Scientist: The target is a DUF4178 domain-containing protein, and the site lies mostly on its strands and neighbouring loops. The binder is a helical minibinder of 77 residues.

Target sequence: MNPGKVLPGEIVLAERGGWQVVADSETVYVLNLSGTRWDIGWLYGNPCGALVTADENYVVVVGCGVLVADLTCFGEEVAPGETWAQTPAVHLLASPGEHWFFEGVYEGSSPGAVQVVADLGGEHAGVYELVLSTLALVPRWRERW

Starting binder: SYEELKVIKEEGKEVAQKYIDENGLESEDDLDEPMDKFYDIAEKGAKEFEKRTGKSIPLRALVAAIIAALVNILQNR

Structure prediction before any mutation:
Amino acid sequence: MNPGKVLPGEIVLAERGGWQVVADSETVYVLNLSGTRWDIGWLYGNPCGALVTADENYVVVVGCGVLVADLTCFGEEVAPGETWAQTPAVHLLASPGEHWFFEGVYEGSSPGAVQVVADLGGEHAGVYELVLSTLALVPRWRERW
Amino acid sequence: SYEELKVIKEEGKEVAQKYIDENGLESEDDLDEPMDKFYDIAEKGAKEFEKRTGKSIPLRALVAAIIAALVNILQNR
Repeated sequence: MNPGKVLPGEIVLAERGGWQVVADSETVYVLNLSGTRWDIGWLYGNPCGALVTADENYVVVVGCGVLVADLTCFGEEVAPGETWAQTPAVHLLASPGEHWFFEGVYEGSSPGAVQVVADLGGEHAGVYELVLSTLALVPRWRERW
Repeated sequence: SYEELKVIKEEGKEVAQKYIDENGLESEDDLDEPMDKFYDIAEKGAKEFEKRTGKSIPLRALVAAIIAALVNILQNR
């Protein structure tokens, strides 16, 4: 395996197959084996976790919000020729303005889903399954008082 | 880093499985514990991890990994 070039000071958040997910402070890049780097956007306060799904179709990055990138679209023409963050292939979900802060992202019940853990001290505290086909956050566990 | 995250995820799975086995949990509905309990479980797990490996593990990250693992394991039963 010959993954894309990680630059000095970047932190690898996840890798699977021929994909790496790296962060340069708040900015997130996806790298492939050919050395191509895609800027998929940024998360306020720096990302704290990422996952490449088992089917290698998606990257999910969490922090103050959730970035979802559809890897099957990488390499297609990007209109308007900007970064992938401004394309339909990348979605920013669960904004920090609505107090969504995440502690981690984990394998879901299937390749089409991931689990995300919302800040255990916050108003959304719990485990959610993010269904990648719909981008729905489905509660799986919430703290009972 | 990726290596740190991987260790946290693996340890979280081990602690979660042990908790399930010790308490006879069978489904997500059996997760009826207050958050303080999960912090206590994680603190104990972190101390045991430190004794075993000589390395520290971030407590908050471990709590999150434990709960995620509990949900994942019980969801698949």

How do they meet?

Colleague: Every structure and binding outcome here is computed, not measured. The binder's third helix lies across target Y106, V117, L120 and V127, with binder R60 pairing with the target's acidic E103 and D119. The second helix covers target W141, and the first reaches the strand around target V12.

Scientist: Each design starts from the incumbent, the best one so far. True or false: R60M/V71E strengthens binding.

Colleague: False; predicted binding gets weaker, and no reliable pose emerges. Both swaps are in the third helix. Methionine cannot replace R60's salt bridges to target E103 and D119, while glutamate brings a charge where V71 rests against target V127, R140 and W141. Either could be responsible.

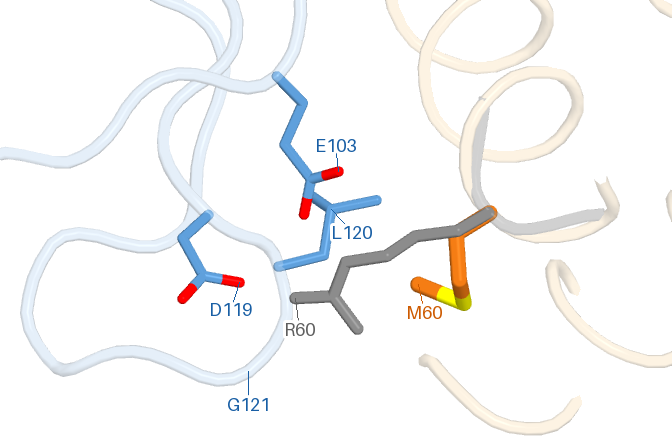
R60M laid onto the earlier pose near target E103, D119 and L120, with the old side chain gray, the new one orange and target residues blue. These views use one predicted model apiece and draw its polar contacts as dashes; a bond that most other predictions lack is treated as absent in the text.

Scientist: Is Q75N deleterious to binding?

Colleague: No, it is predicted to be neutral. Near the end of the third helix, Q75 hydrogen-bonds to target Q115. The shorter asparagine bonds to and leans on target R140 instead, apparently an even trade. The starting design remains the incumbent.

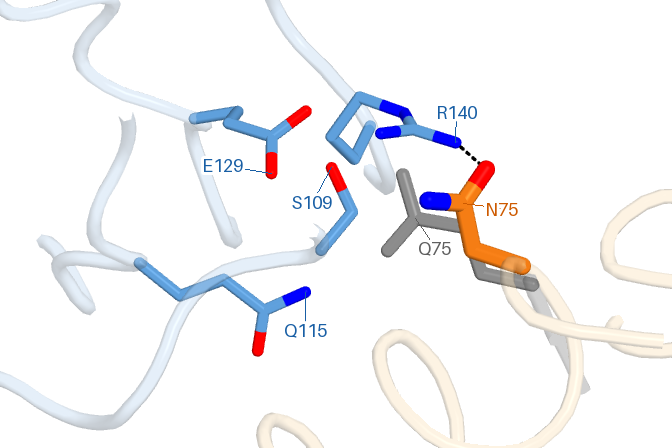
Q75N beside target S109, Q115, E129 and R140.

Scientist: What happens when the binder carries A68G?

Colleague: Predicted binding deteriorates. A68, in the third helix, sits against target Y106, and the glycine design cannot be placed with confidence. Losing the methyl group may leave a gap, and glycine also tends to loosen helices.

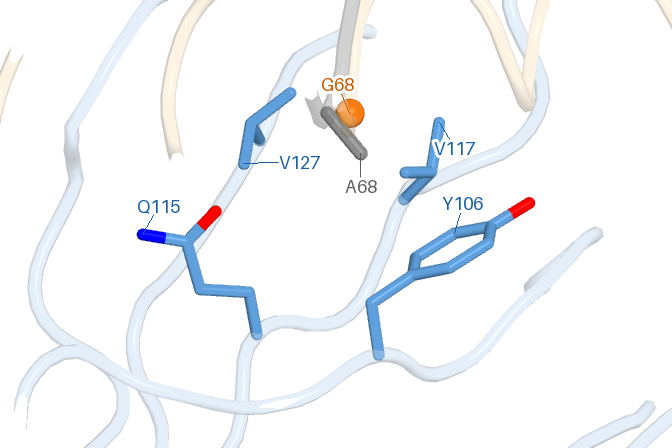
A68G among target Y106, Q115, V117 and V127.

Scientist: Following A65Y, how does the binder compare with the incumbent?

Colleague: It is predicted to bind worse. A65 also touches target Y106, a helical turn from binder A68. With no dependable pose for the tyrosine design, I can only infer that its ring lacks room.

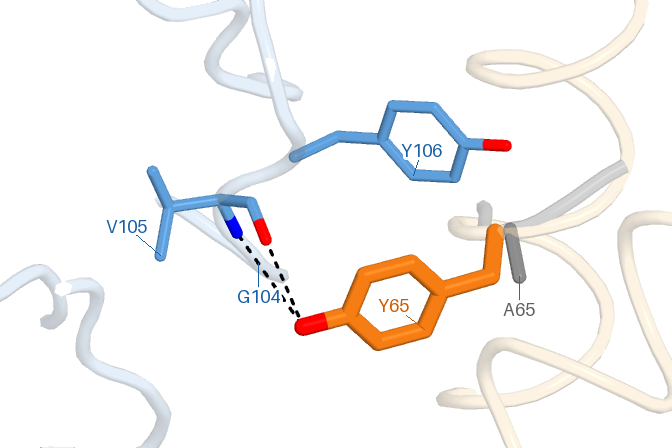
A65Y next to target G104, V105 and Y106.

Scientist: Is D32E/N72T likely to gain or lose affinity?

Colleague: Likely neither; computed affinity holds, and the incumbent stays. In the second helix, D32 forms a salt bridge with target R144 that the longer glutamate fails to keep. In the third, N72 only grazes target E107, G108 and Q115, and threonine is similarly peripheral. That salt bridge may contribute little.

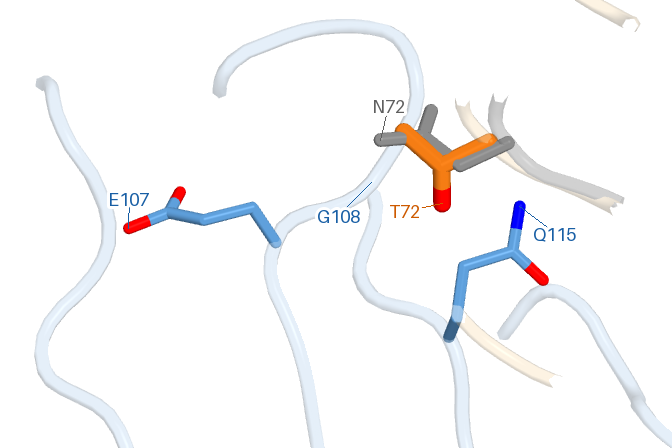
N72T near target E107, G108 and Q115.

Scientist: True or false: S1I/K9Y strengthens binding.

Colleague: False; modelled binding is essentially unchanged. At the binder's tip, isoleucine settles against target I11, which serine only brushes. In the first helix, tyrosine lies on target Y106, as K9 does. The added hydrophobic surface brings no evident benefit, and neither swap is kept.

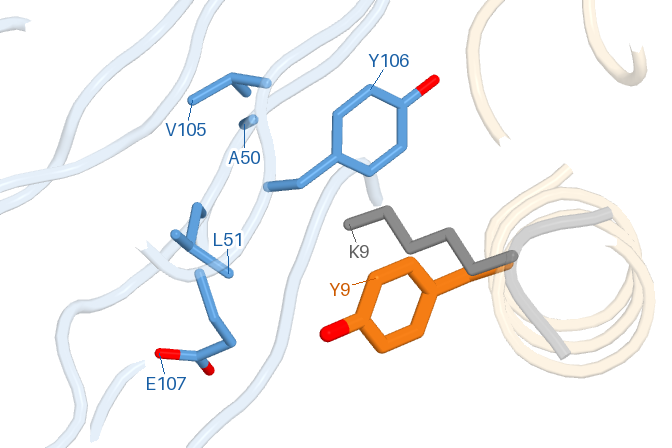
K9Y with target L51, V105, Y106 and E107.

Scientist: Is N72L deleterious?

Colleague: No; it is predicted to be highly advantageous, and this design becomes the incumbent. Where asparagine hardly reaches the target, leucine nestles against the target loop at G108 and S109. Binder A68 also gains a backbone hydrogen bond with target Q115. Leucine probably covers the loop without the cost of burying a polar amide, and its preference for helices may help too.

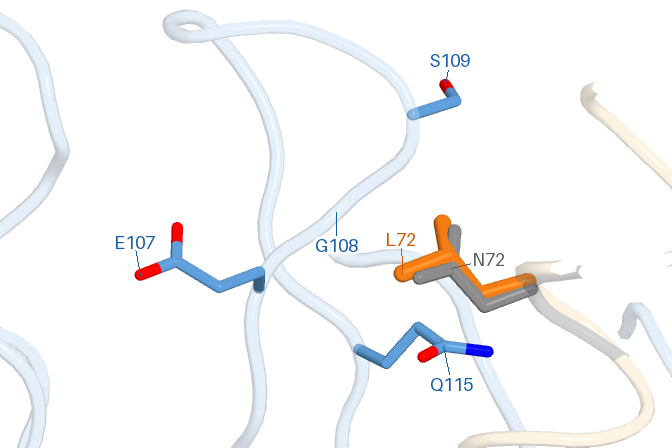
N72L beside target E107, G108, S109 and Q115.

Scientist: What happens to binding with R60M/L72F?

Colleague: It is expected to deteriorate. Methionine gives up the salt bridges to target E103 and D119, and only skims target E103 and L120. Phenylalanine keeps target G108 but loses S109, and binder D32 stops packing against target R144. Both designs containing R60M fare worse, which suggests the charge matters, though neither isolates it.

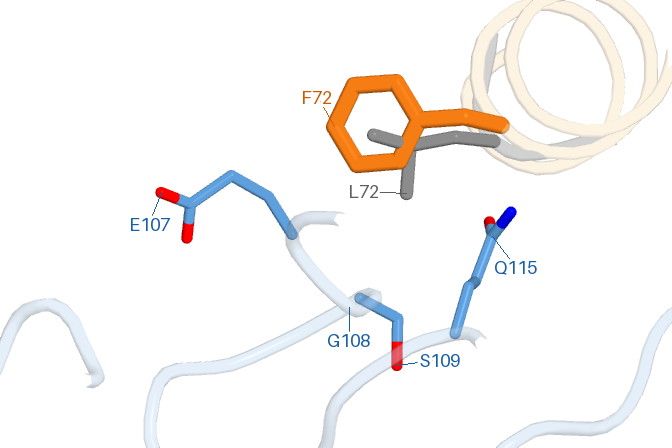
L72F beside target E107, G108, S109 and Q115.

Scientist: Following A65K, how does the binder compare with the incumbent?

Colleague: It binds far worse in the prediction, with no trustworthy pose. Lysine and tyrosine differ chemically, yet both do poorly here. Size is the likely common cause, since alanine already touches target Y106.

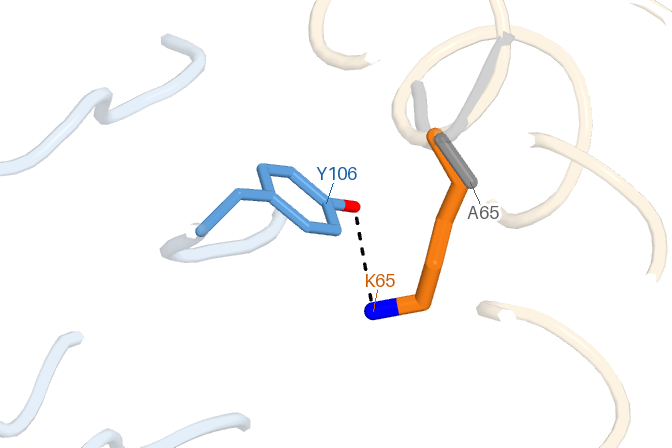
A65K next to target Y106.

Scientist: Assess whether A64T/L72T is likely to gain or lose affinity.

Colleague: It is predicted to lose affinity. In the third helix, A64 rests on target V117; threonine adds contact with target Y106 and a hydrogen bond to E103. But T72 gives up leucine's close fit on the loop. Elsewhere, binder R60 and Q75 gain hydrogen bonds, while binder M35 loses contacts with target W141 and E143, and binder I67 with target L120. Losing the leucine is a plausible cause, though A64T may share the blame.

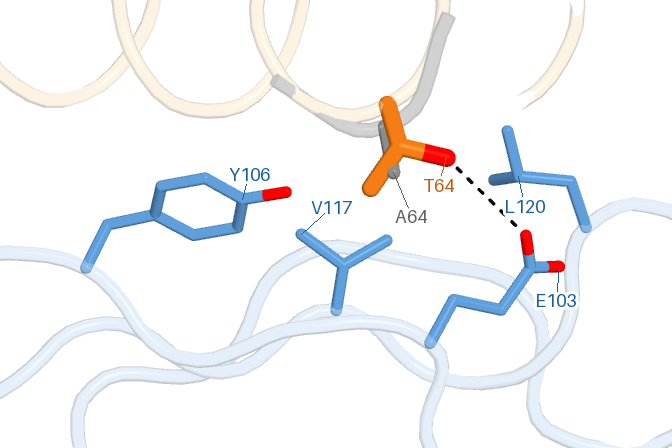
A64T among target E103, Y106, V117 and L120.

Scientist: True or false: D32M strengthens binding.

Colleague: False; predicted binding is about the same, so the incumbent stands. Methionine still lies against target R144 but cannot form the salt bridge. Backbone hydrogen bonds from binder L31 and M35 to target W141 and E143 also disappear. Again the charge pair looks dispensable, perhaps because water competes for it.

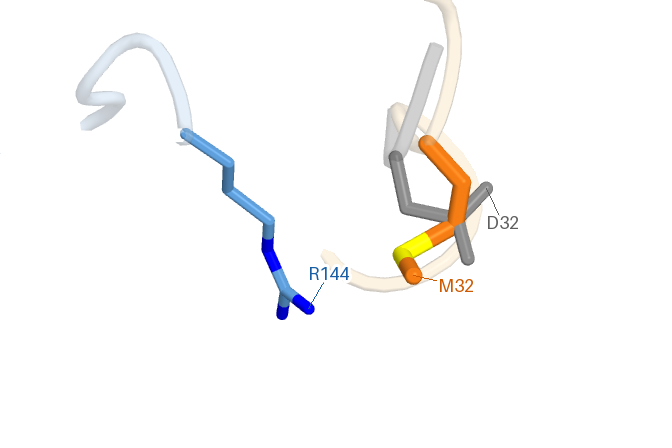
D32M alongside target R144.

Scientist: Is A68F deleterious?

Colleague: Yes, severely so in the prediction. A68 fits against target Y106 while its backbone bonds to target Q115. The phenylalanine design has no convincing pose, probably because a helix lying that close cannot accommodate a ring beneath it.

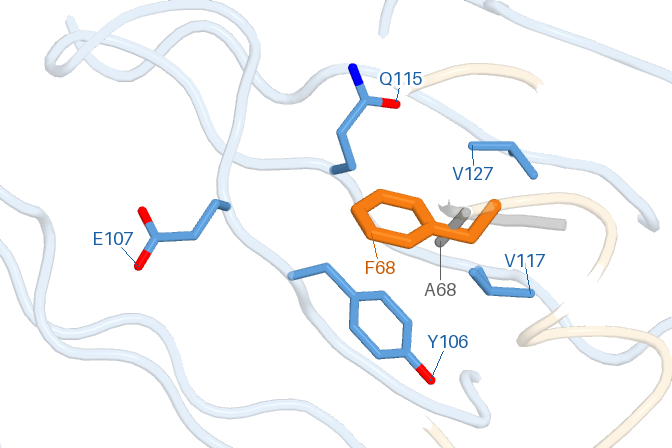
A68F among target Y106, Q115, V117 and V127.

Scientist: What happens when the binder carries K6E/I67A?

Colleague: Predicted binding improves, and both swaps enter the incumbent. Position 6, in the first helix, makes no lasting target contact with either side chain. In the third helix, I67 presses on target L120, V127 and W141, whereas alanine only brushes the first two. Binder A64 now reaches target E103, and binder A65 gains a backbone hydrogen bond with target Y106, though binder L72 loses target G108. Less bulk may let the helix settle better, but a charge effect from K6E cannot be excluded.

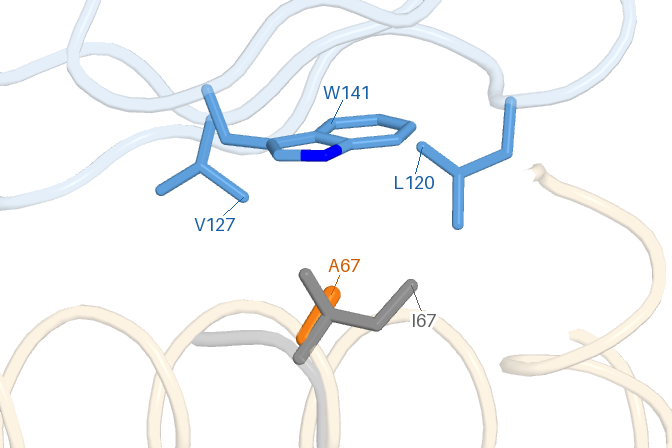
I67A facing target L120, V127 and W141.

Scientist: Following V63R/I66V, how does the binder compare with the incumbent?

Colleague: It is modelled to bind comparably, so this pair of third-helix swaps is not adopted. Arginine keeps valine's contact with target L120 and adds a salt bridge to target E103. Position 66 has no consistent target contact before or after. The contacts don't explain why the extra bridge brings no gain.

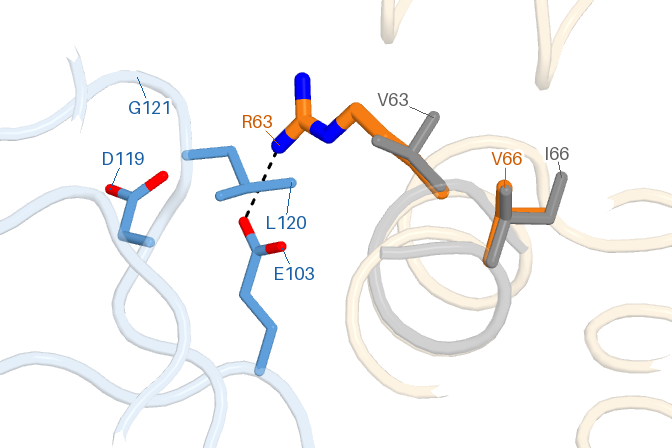
V63R/I66V with target E103, D119 and L120.

Scientist: Is F38T likely to gain or lose affinity?

Colleague: It is predicted to gain, and it becomes the incumbent. F38, in the second helix, lies against target W141, while threonine merely grazes target L120. Binder D32 gains a hydrogen bond to target W141, and binder Q75 one to the backbone of target R140, although binder M35 leaves target L120. Removing the ring may let those polar groups approach their partners.

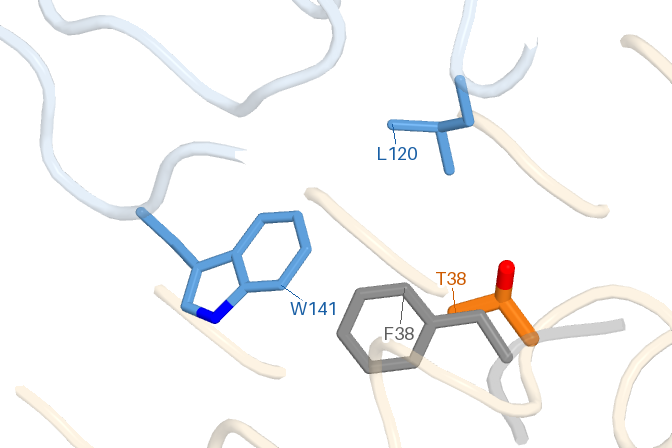
F38T near target L120 and W141.

Scientist: True or false: V63R alone strengthens binding.

Colleague: True, computed binding improves, and the swap is kept. In this incumbent, valine scarcely reaches target L120, and the longer arginine restores that packing, with no salt bridge evident. Earlier, valine already made the contact, so arginine perhaps had less to offer. That design also carried I66V and lacked F38T, so either difference could matter.

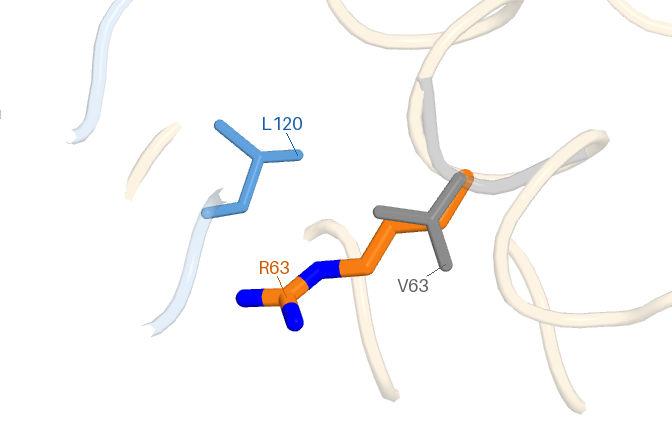
V63R alongside target L120.

Scientist: Is L5S/A68I deleterious?

Colleague: Yes, the predicted loss is large, and the binder's placement becomes uncertain. In the first helix, serine removes the hydrophobic side chain that meets target L13. Isoleucine puts a branched group where A68 fits against target Y106. Crowding would agree with A68F, but the two swaps cannot be separated here.

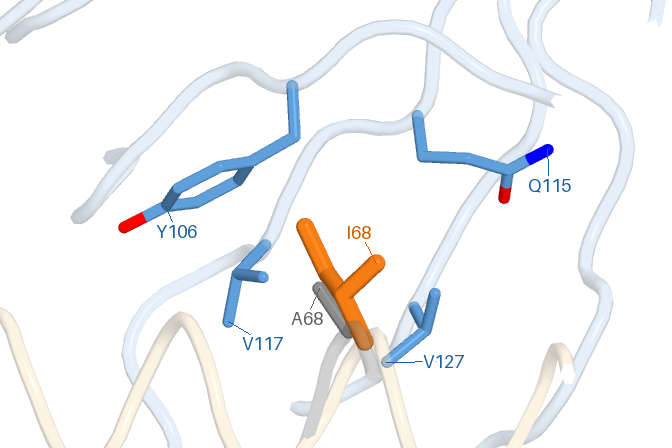
A68I among target Y106, Q115, V117 and V127.

Scientist: What happens to binding with L31Y/D32E?

Colleague: It is expected to deteriorate, so the incumbent stays. In the second helix, tyrosine rests on target W141 as leucine does. Glutamate loses D32's hydrogen bond to that tryptophan, and binder Q75 loses its bond to the backbone of target R140. Position 32 tolerated swaps before it made this bond, so its length may matter now, or the tyrosine may disturb the fit.

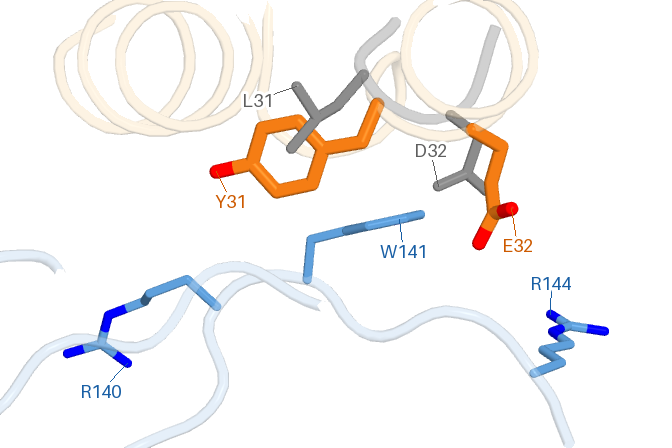
L31Y/D32E near target R140, W141 and R144.

Scientist: Which design is best overall?

Colleague: The one carrying K6E/F38T/V63R/I67A/N72L. It is predicted to bind far better than the start, and its interface is modelled with confidence.

Final binder: SYEELEVIKEEGKEVAQKYIDENGLESEDDLDEPMDKTYDIAEKGAKEFEKRTGKSIPLRALRAAIAAALVLILQNR

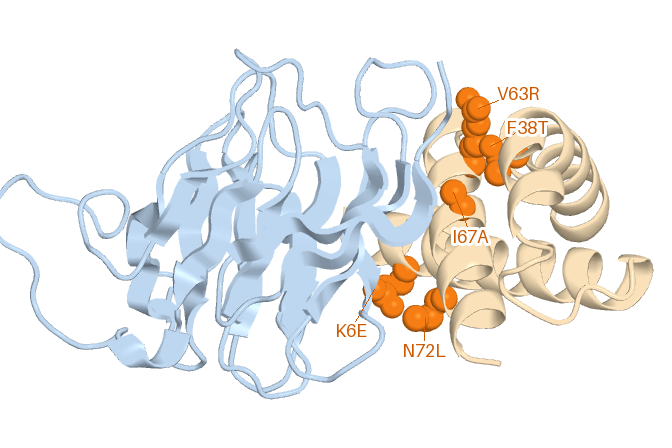
The whole final complex, with the target pale blue, the binder pale orange and side chains that differ from the start as orange spheres.

Scientist: What does this target want from a binder?

Colleague: The predictions favor a third helix with a low profile at its centre: alanine at 65 and 68 against target Y106, and possibly at 64 over target V117. Longer side chains suit the flanks. Leucine at 72, on the loop at target S109, gives the largest predicted gain. Arginine at 63 reaches target L120, and arginine at 60 seems worth keeping for target E103 and D119.

Around target W141, they favor threonine over phenylalanine at binder position 38, with binder L31 and M35 supplying hydrophobic contact and D32 a hydrogen bond. Alanine at 67 is favored too, though only tested together with K6E. Binder Y2 and L5 cover the strand around target L13, and binder V71 meets target V127, but no design isolates their worth.

They disfavor bulk at 65 or 68 and glycine at 68, and designs that replace R60 or L72 also fare worse. An extra contact or salt bridge does not by itself improve predicted binding; how well the helices settle against the target seems to matter more.